Redesigning a nanobody against an ASCH domain

A helix-borne tryptophan is the largest side chain at this site on an ASCH domain-containing protein from Caldilineaceae. Around it lie hydrophobic residues and several glutamates. All structures and binding effects here are computed, and none has been tested experimentally.

Target sequence: MRIVNRRTVIAKHGHADEAVKLLKGGEIVSRVYRSHYGTFDAVALEVEFESVEAMERGWAEWGATAEAEQFMKRWVEITEPGGTNEVWILE

Starting nanobody: QVQLVESGGGSVQAGGSLRLSCAASGSTFSIYAMGWFRQAPGKEREGVAALRIDEGSTYYADSVKGRFTVSLDNAKNTVYLQMNSLKPEDTALYYCAAETKPRMFLLRASYYDYWGQGTQVTVSA

The two are predicted to dock like this:
């Protein structure tokens, strides 16, 4: 069952450009979105997986990398806490 | 399933260029991504460049960004690697790989099920 995992956060004021750049700069195959109309400074990442199990393994594998450690150091500085973590079924 | 045939390897002086080709055959309709990997003597196989077939998105190792370009000829199911400004450290056996499933990472060899035989690239100082 193919899925899309969409993760949305609010960038801190003035940091949406950098948030987009960080999301696009890694090894993760994804689509990156930025709010044009709607919630100010919202930035989203979509990643496709062949299953929920593959999604869980993929994020665990990423979380163990040096790239993820470096990403998180800057990410927490430029984004608001919270956001949403969604799973959608690809029909 | 999917078969891959590389070509275009050879010897070149530093600063030179080569273009590698990888022709895919078999169940090519199902290919999600194709990538180039390389292995130098005594080193682990590493990702070089990859392309997501349906979107055309490309991914590059930091060591080759700005010098290498991966591209697709859909009509021929062939992926190319244009290698410019070659350095002696680019010397390796270059492999084409393909995958039919969505993968979170395209530059990791463990995510690819189909592999070519490899083509040697040698860059002289």

Numbering is sequential along each chain, not by an antibody scheme. Every change is in the nanobody, and each variant is compared with the parent sequence, the best design so far.

1. Problem: L106 in CDR3 rests against target V29. Is L106→F expected to enhance or reduce affinity? Solution: It is expected to reduce it. The variant has no reliable modeled pose, so contacts cannot explain the loss. The parent sequence stays.

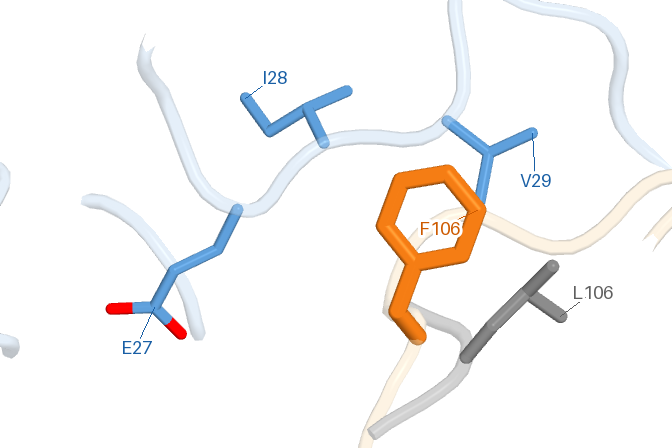
L106→F beside target E27, I28 and V29, with the old side chain gray, the new one orange and target residues blue. Each close-up shows one of several predicted models, with close polar atoms joined by dashes; some don't hold up in repeat predictions, and the text doesn't count them.

2. Problem: P102 in CDR3 nestles against target E48, F49 and E50. Can I order P102→F without worrying about losing binding? Solution: No, predicted binding drops sharply. The pose becomes uncertain. Proline's compact, rigid ring may shape the loop in a way phenylalanine cannot.

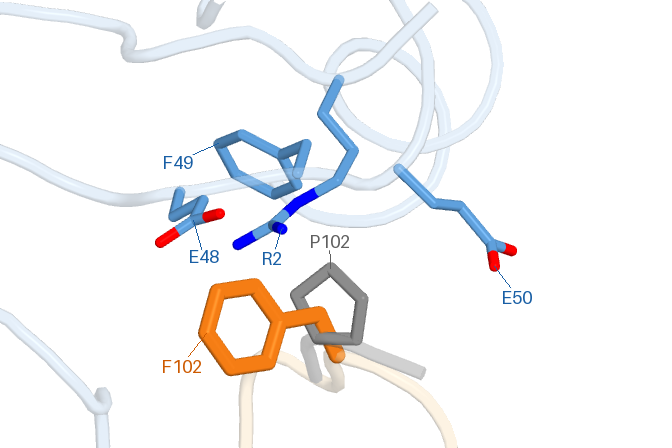
P102→F beside target R2, E48, F49 and E50.

3. Problem: F105 in CDR3 lies against target E27, I28 and W62. Determine whether binding rises after F105→R, combined with P102→F and L106→W. Solution: No, predicted binding falls, with no dependable pose. The drop is milder than for P102→F alone, so the other changes may together offset some of it.

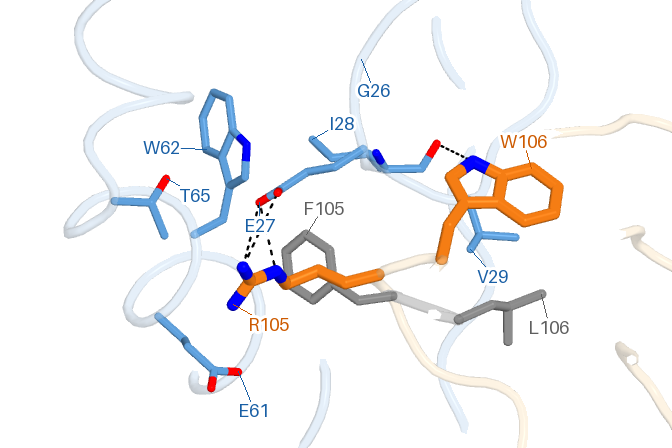
F105→R and L106→W near target E27, V29 and W62.

4. Problem: M104 in CDR3 contacts target I28, F49, G58 and W59, and its backbone hydrogen-bonds to that of target V29. Is M104→Y expected to enhance or reduce affinity? Solution: A large reduction is expected. The model cannot place this variant with confidence. Flexible methionine probably fits a hydrophobic recess that a stiff, polar-tipped ring does not.

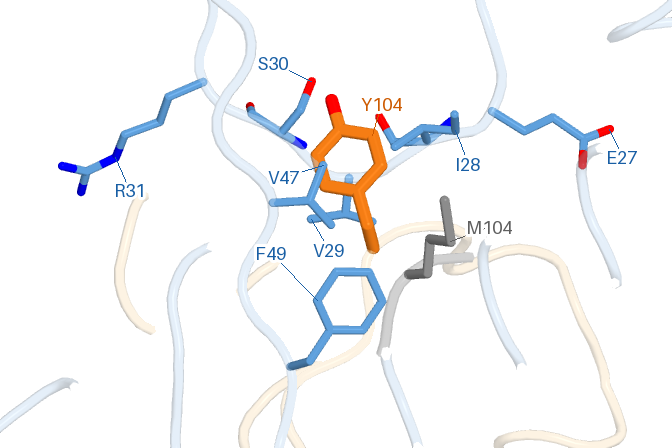
M104→Y, overlaid on the parent's pose, near target I28, V29 and F49.

5. Problem: E55 in CDR2 forms a salt bridge with target R31. Can I order E55→R, with P102→I and L106→Y in CDR3, without risking binding? Solution: No, binding is predicted to drop steeply, and the pose is unresolved. Facing arginine with arginine could hurt, as could losing the proline, but neither is isolated.

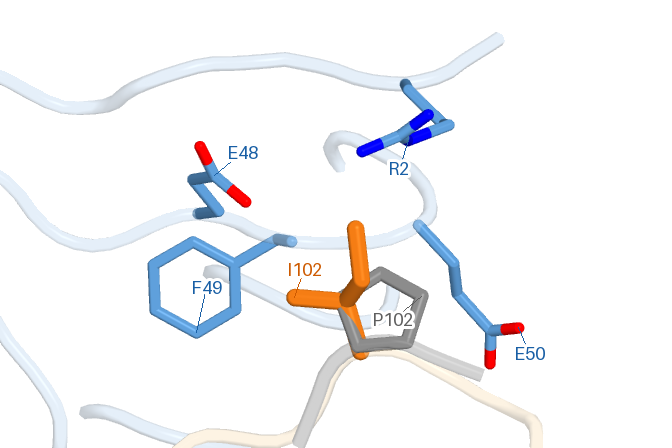
P102→I beside target R2, E48, F49 and E50.

6. Problem: E99 in CDR3 has no lasting target contact, unlike M104 in its hydrophobic recess and L106 on target V29. Determine whether binding rises after E99→R, M104→W and L106→Y. Solution: No, computed binding falls a long way, and no trustworthy pose emerges. A bulky ring at 104 is again a suspect, though only one of several.

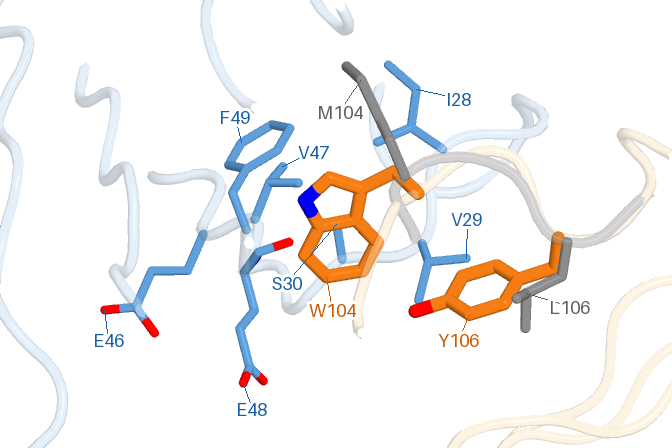
M104→W and L106→Y, overlaid on the parent's pose, near target I28, V29 and F49.

7. Problem: Y59 in CDR2 leans on target V29. Is Y59→Q expected to enhance or reduce affinity? Solution: It is expected to reduce it greatly. With the pose in doubt, one can only infer that a flat ring covers this surface better than a flexible amide.

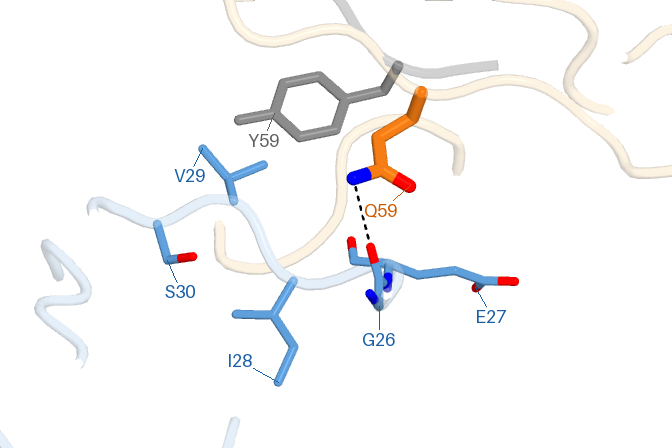
Y59→Q beside target G26 through S30.

8. Problem: Y32 in CDR1 grazes target V29 and E48. Can I order Y32→F, with P102→R and F105→S in CDR3, and keep binding? Solution: No, a severe drop is predicted. No clear pose results, and blame cannot be divided among the lost hydroxyl, proline and aromatic ring.

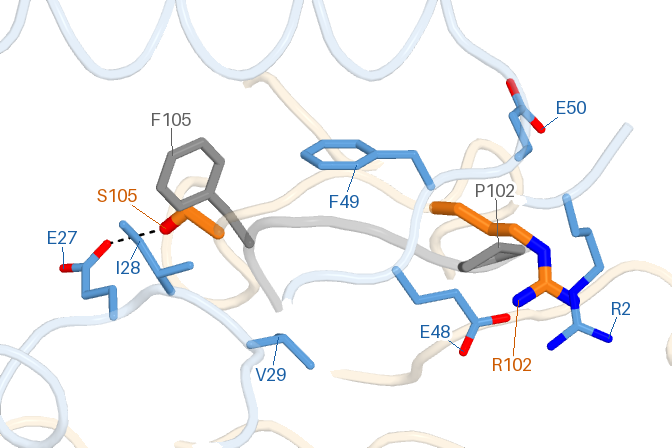
F105→S and P102→R near target E27, I28, E48 and E50.

9. Problem: P102 touches the acidic target residues E48 and E50. Determine whether binding rises after P102→R alone. Solution: No, predicted binding falls sharply, again without a firm pose. Shape apparently matters more here than complementary charge, and this change could account for the previous variant's loss.

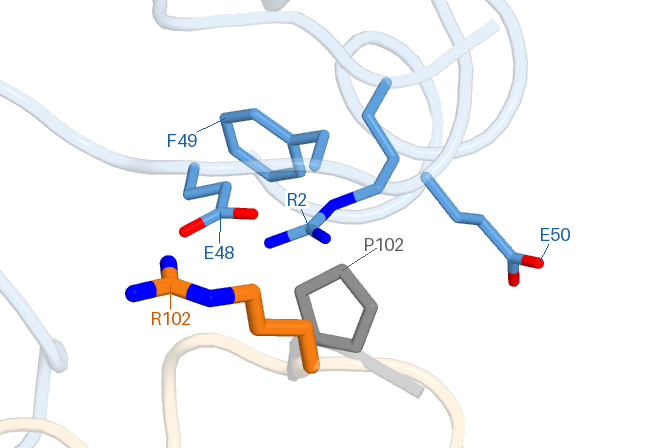
P102→R, overlaid on the parent's pose, beside target R2, E48, F49 and E50.

10. Problem: R52 in CDR2 forms a salt bridge with target E48, Y59 meets target V29, and Y111 in CDR3 hydrogen-bonds to target E61. Are R52→V, Y59→L and Y111→L together expected to enhance or reduce affinity? Solution: They are expected to reduce it. The pose is uncertain, though aliphatic side chains cannot preserve either polar interaction. The starting nanobody remains the parent sequence.

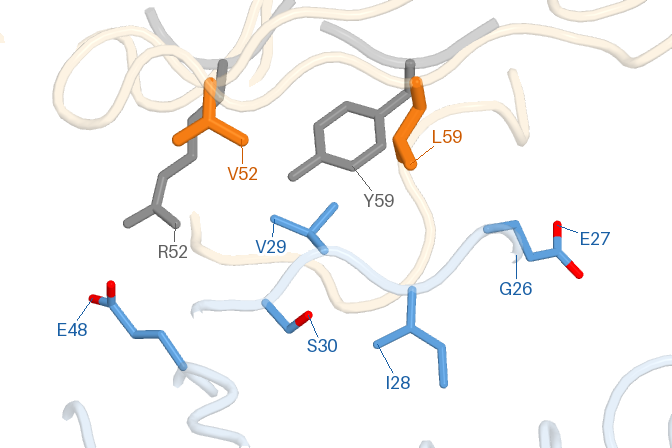
Y59→L and R52→V near target E27, V29 and E48.

11. Problem: R103 in CDR3 pairs with target E50, R52 with target E48, and Y59 rests on target V29. Can I order R52→A, Y59→H and R103→I without worrying about losing binding? Solution: Yes, binding is predicted to improve, and this becomes the parent sequence. H59 hydrogen-bonds to the backbone of target E27 and contacts E27 and I28. A52 and I103 only brush target V29, while the nanobody's Y32 settles against it. E55 loses its salt bridge to target R31 and sits near the like-charged target E48, and F105 leaves target I28. Better fit along this target loop may outweigh the lost salt bridges, but no single change can be credited.

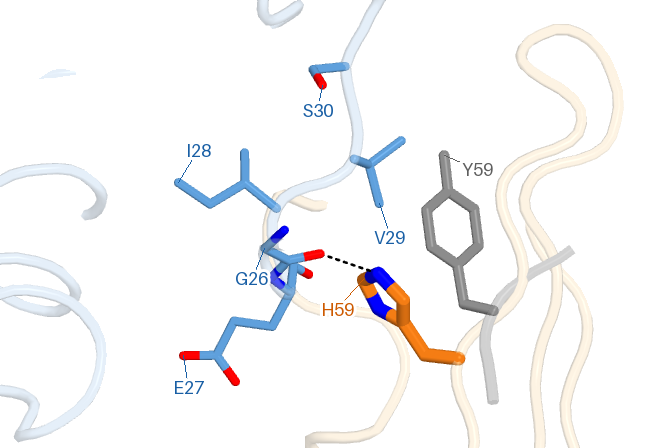
Y59→H beside target G26 through S30.

12. Problem: F105 now touches target E27, E61 and W62, L106 meets target V29, and Y111 hydrogen-bonds to target E61. Determine whether binding rises after F105→Y, L106→F and Y111→R. Solution: No, modeled binding falls heavily, with no credible pose to explain it. L106→F, unfavorable alone earlier, may contribute.

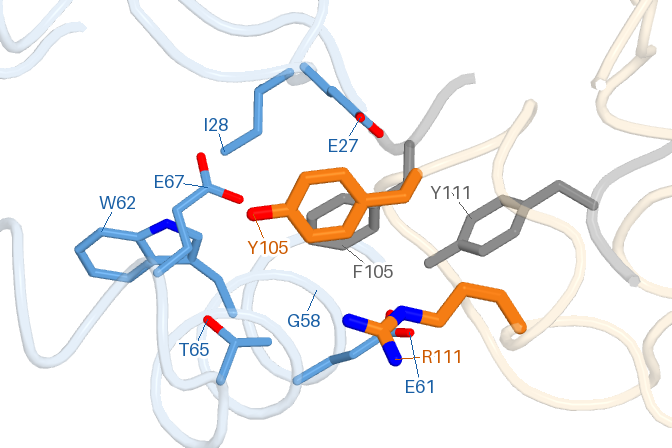
F105→Y and Y111→R near target E27, E61 and W62.

13. Problem: Y32 lies on target V29, P102 against target R2 and E48 through E50, and F105 against target W62. Are Y32→F, P102→Y and F105→Y expected to enhance or reduce affinity? Solution: A large reduction is expected, and the pose is undetermined. Losing the proline is a likely cause, though not isolated here.

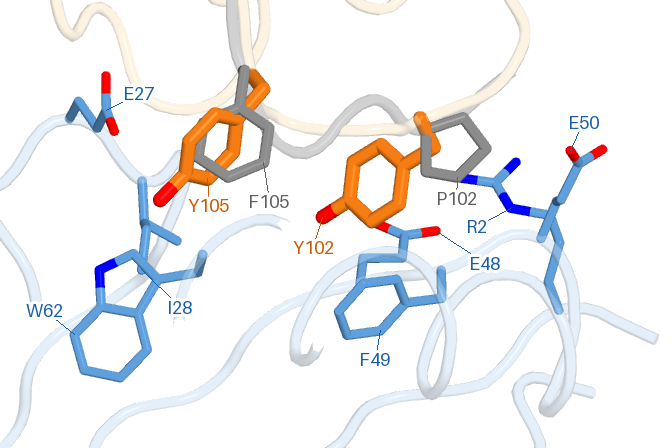
P102→Y and F105→Y, overlaid on the parent's pose, near target E48, F49 and W62.

14. Problem: A52 skims target V29, L106 rests on it, and E55 touches target V29 and R31 close to E48. Can I order A52→R, E55→Y and L106→W without risking binding? Solution: Yes, predicted binding improves, and all three changes carry forward. R52 regains its salt bridge with target E48, and Y55 lies against and hydrogen-bonds to target R31. W106 covers target E27 and V29, pairs backbones with E27 and hydrogen-bonds to the I28 backbone. I103 closes on target V29, while H59 loses target E27 and I28. Relieved repulsion and added hydrogen bonds plausibly help, though their shares are unknown.

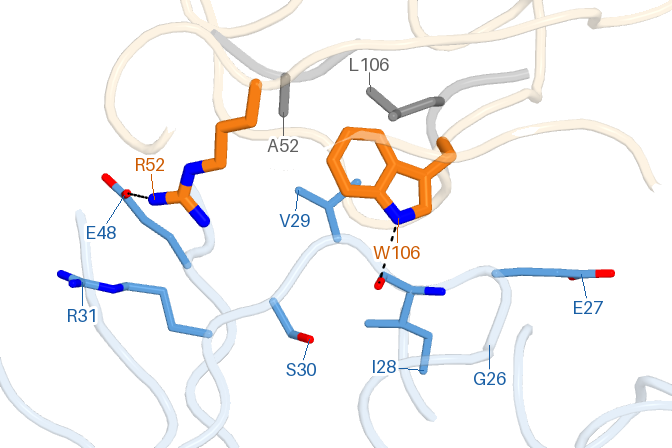
L106→W and A52→R near target E27, I28, V29 and E48.

15. Problem: F105 contacts target E27, I28, E61 and W62. Determine whether binding rises after F105→R alone. Solution: Yes, predicted binding rises, giving a new parent sequence. R105 lies along target E27 and forms a salt bridge with it. Charge pairing seems worth more on this acidic surface than the ring's contacts. The same change in variant 3 came with P102→F, which probably masked any benefit.

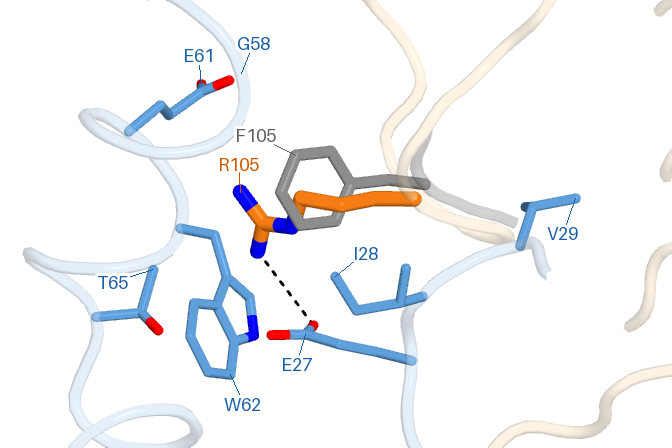
F105→R near target E27, E61 and W62.

16. Problem: I53 in CDR2 makes no persistent contact, H59 hydrogen-bonds to the backbone of target G26, and P102 meets target R2 and E48 through E50. Are I53→V, H59→Y and P102→F expected to enhance or reduce affinity? Solution: They are expected to reduce it greatly. V53 stays out of contact, Y59 hydrogen-bonds to target E67, and F102 lies on target R31 and E48. These shifts suggest altered docking, perhaps from losing the proline.

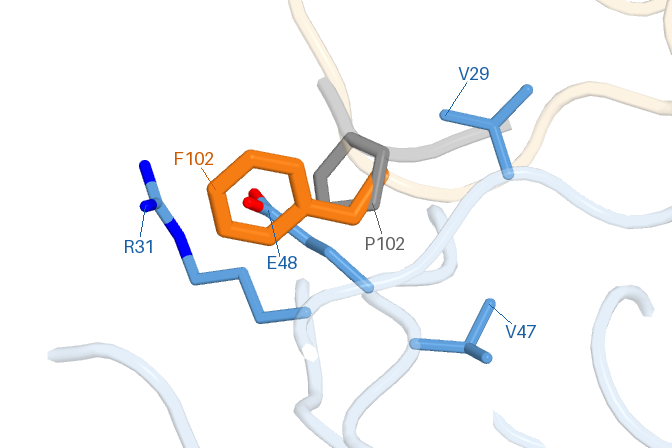
P102→F near target V29, R31, V47 and E48, with the parent overlaid on the variant's pose.

Variant 15 is the best overall, carrying E55→Y, Y59→H, R103→I, F105→R and L106→W. Its modeled interface is confident, and its predicted binding is far better than at the start.

Final nanobody: QVQLVESGGGSVQAGGSLRLSCAASGSTFSIYAMGWFRQAPGKEREGVAALRIDYGSTHYADSVKGRFTVSLDNAKNTVYLQMNSLKPEDTALYYCAAETKPIMRWLRASYYDYWGQGTQVTVSA

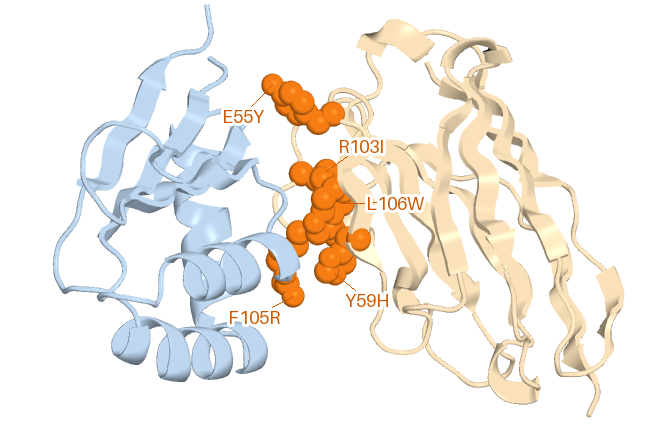
The final complex, with the target pale blue, the nanobody pale orange and changed side chains as orange spheres.

The predictions favor a CDR3 that keeps compact P102 against target E48 through E50, and flexible M104 among target I28, F49, W59 and W62, its backbone paired with V29. They favor arginines facing the target's glutamates: R105 at E27, R108 at E61 and R52 at E48, although variant 11 manages without that last one. Hydrophobic I103 and W106 over target V29, Y55 against target R31, and H59 bonding to the target loop's backbone are supported only in combinations. The predictions argue against replacing P102, even with a complementary charge, and against large rings at 104, glutamine at 59 and phenylalanine at 106.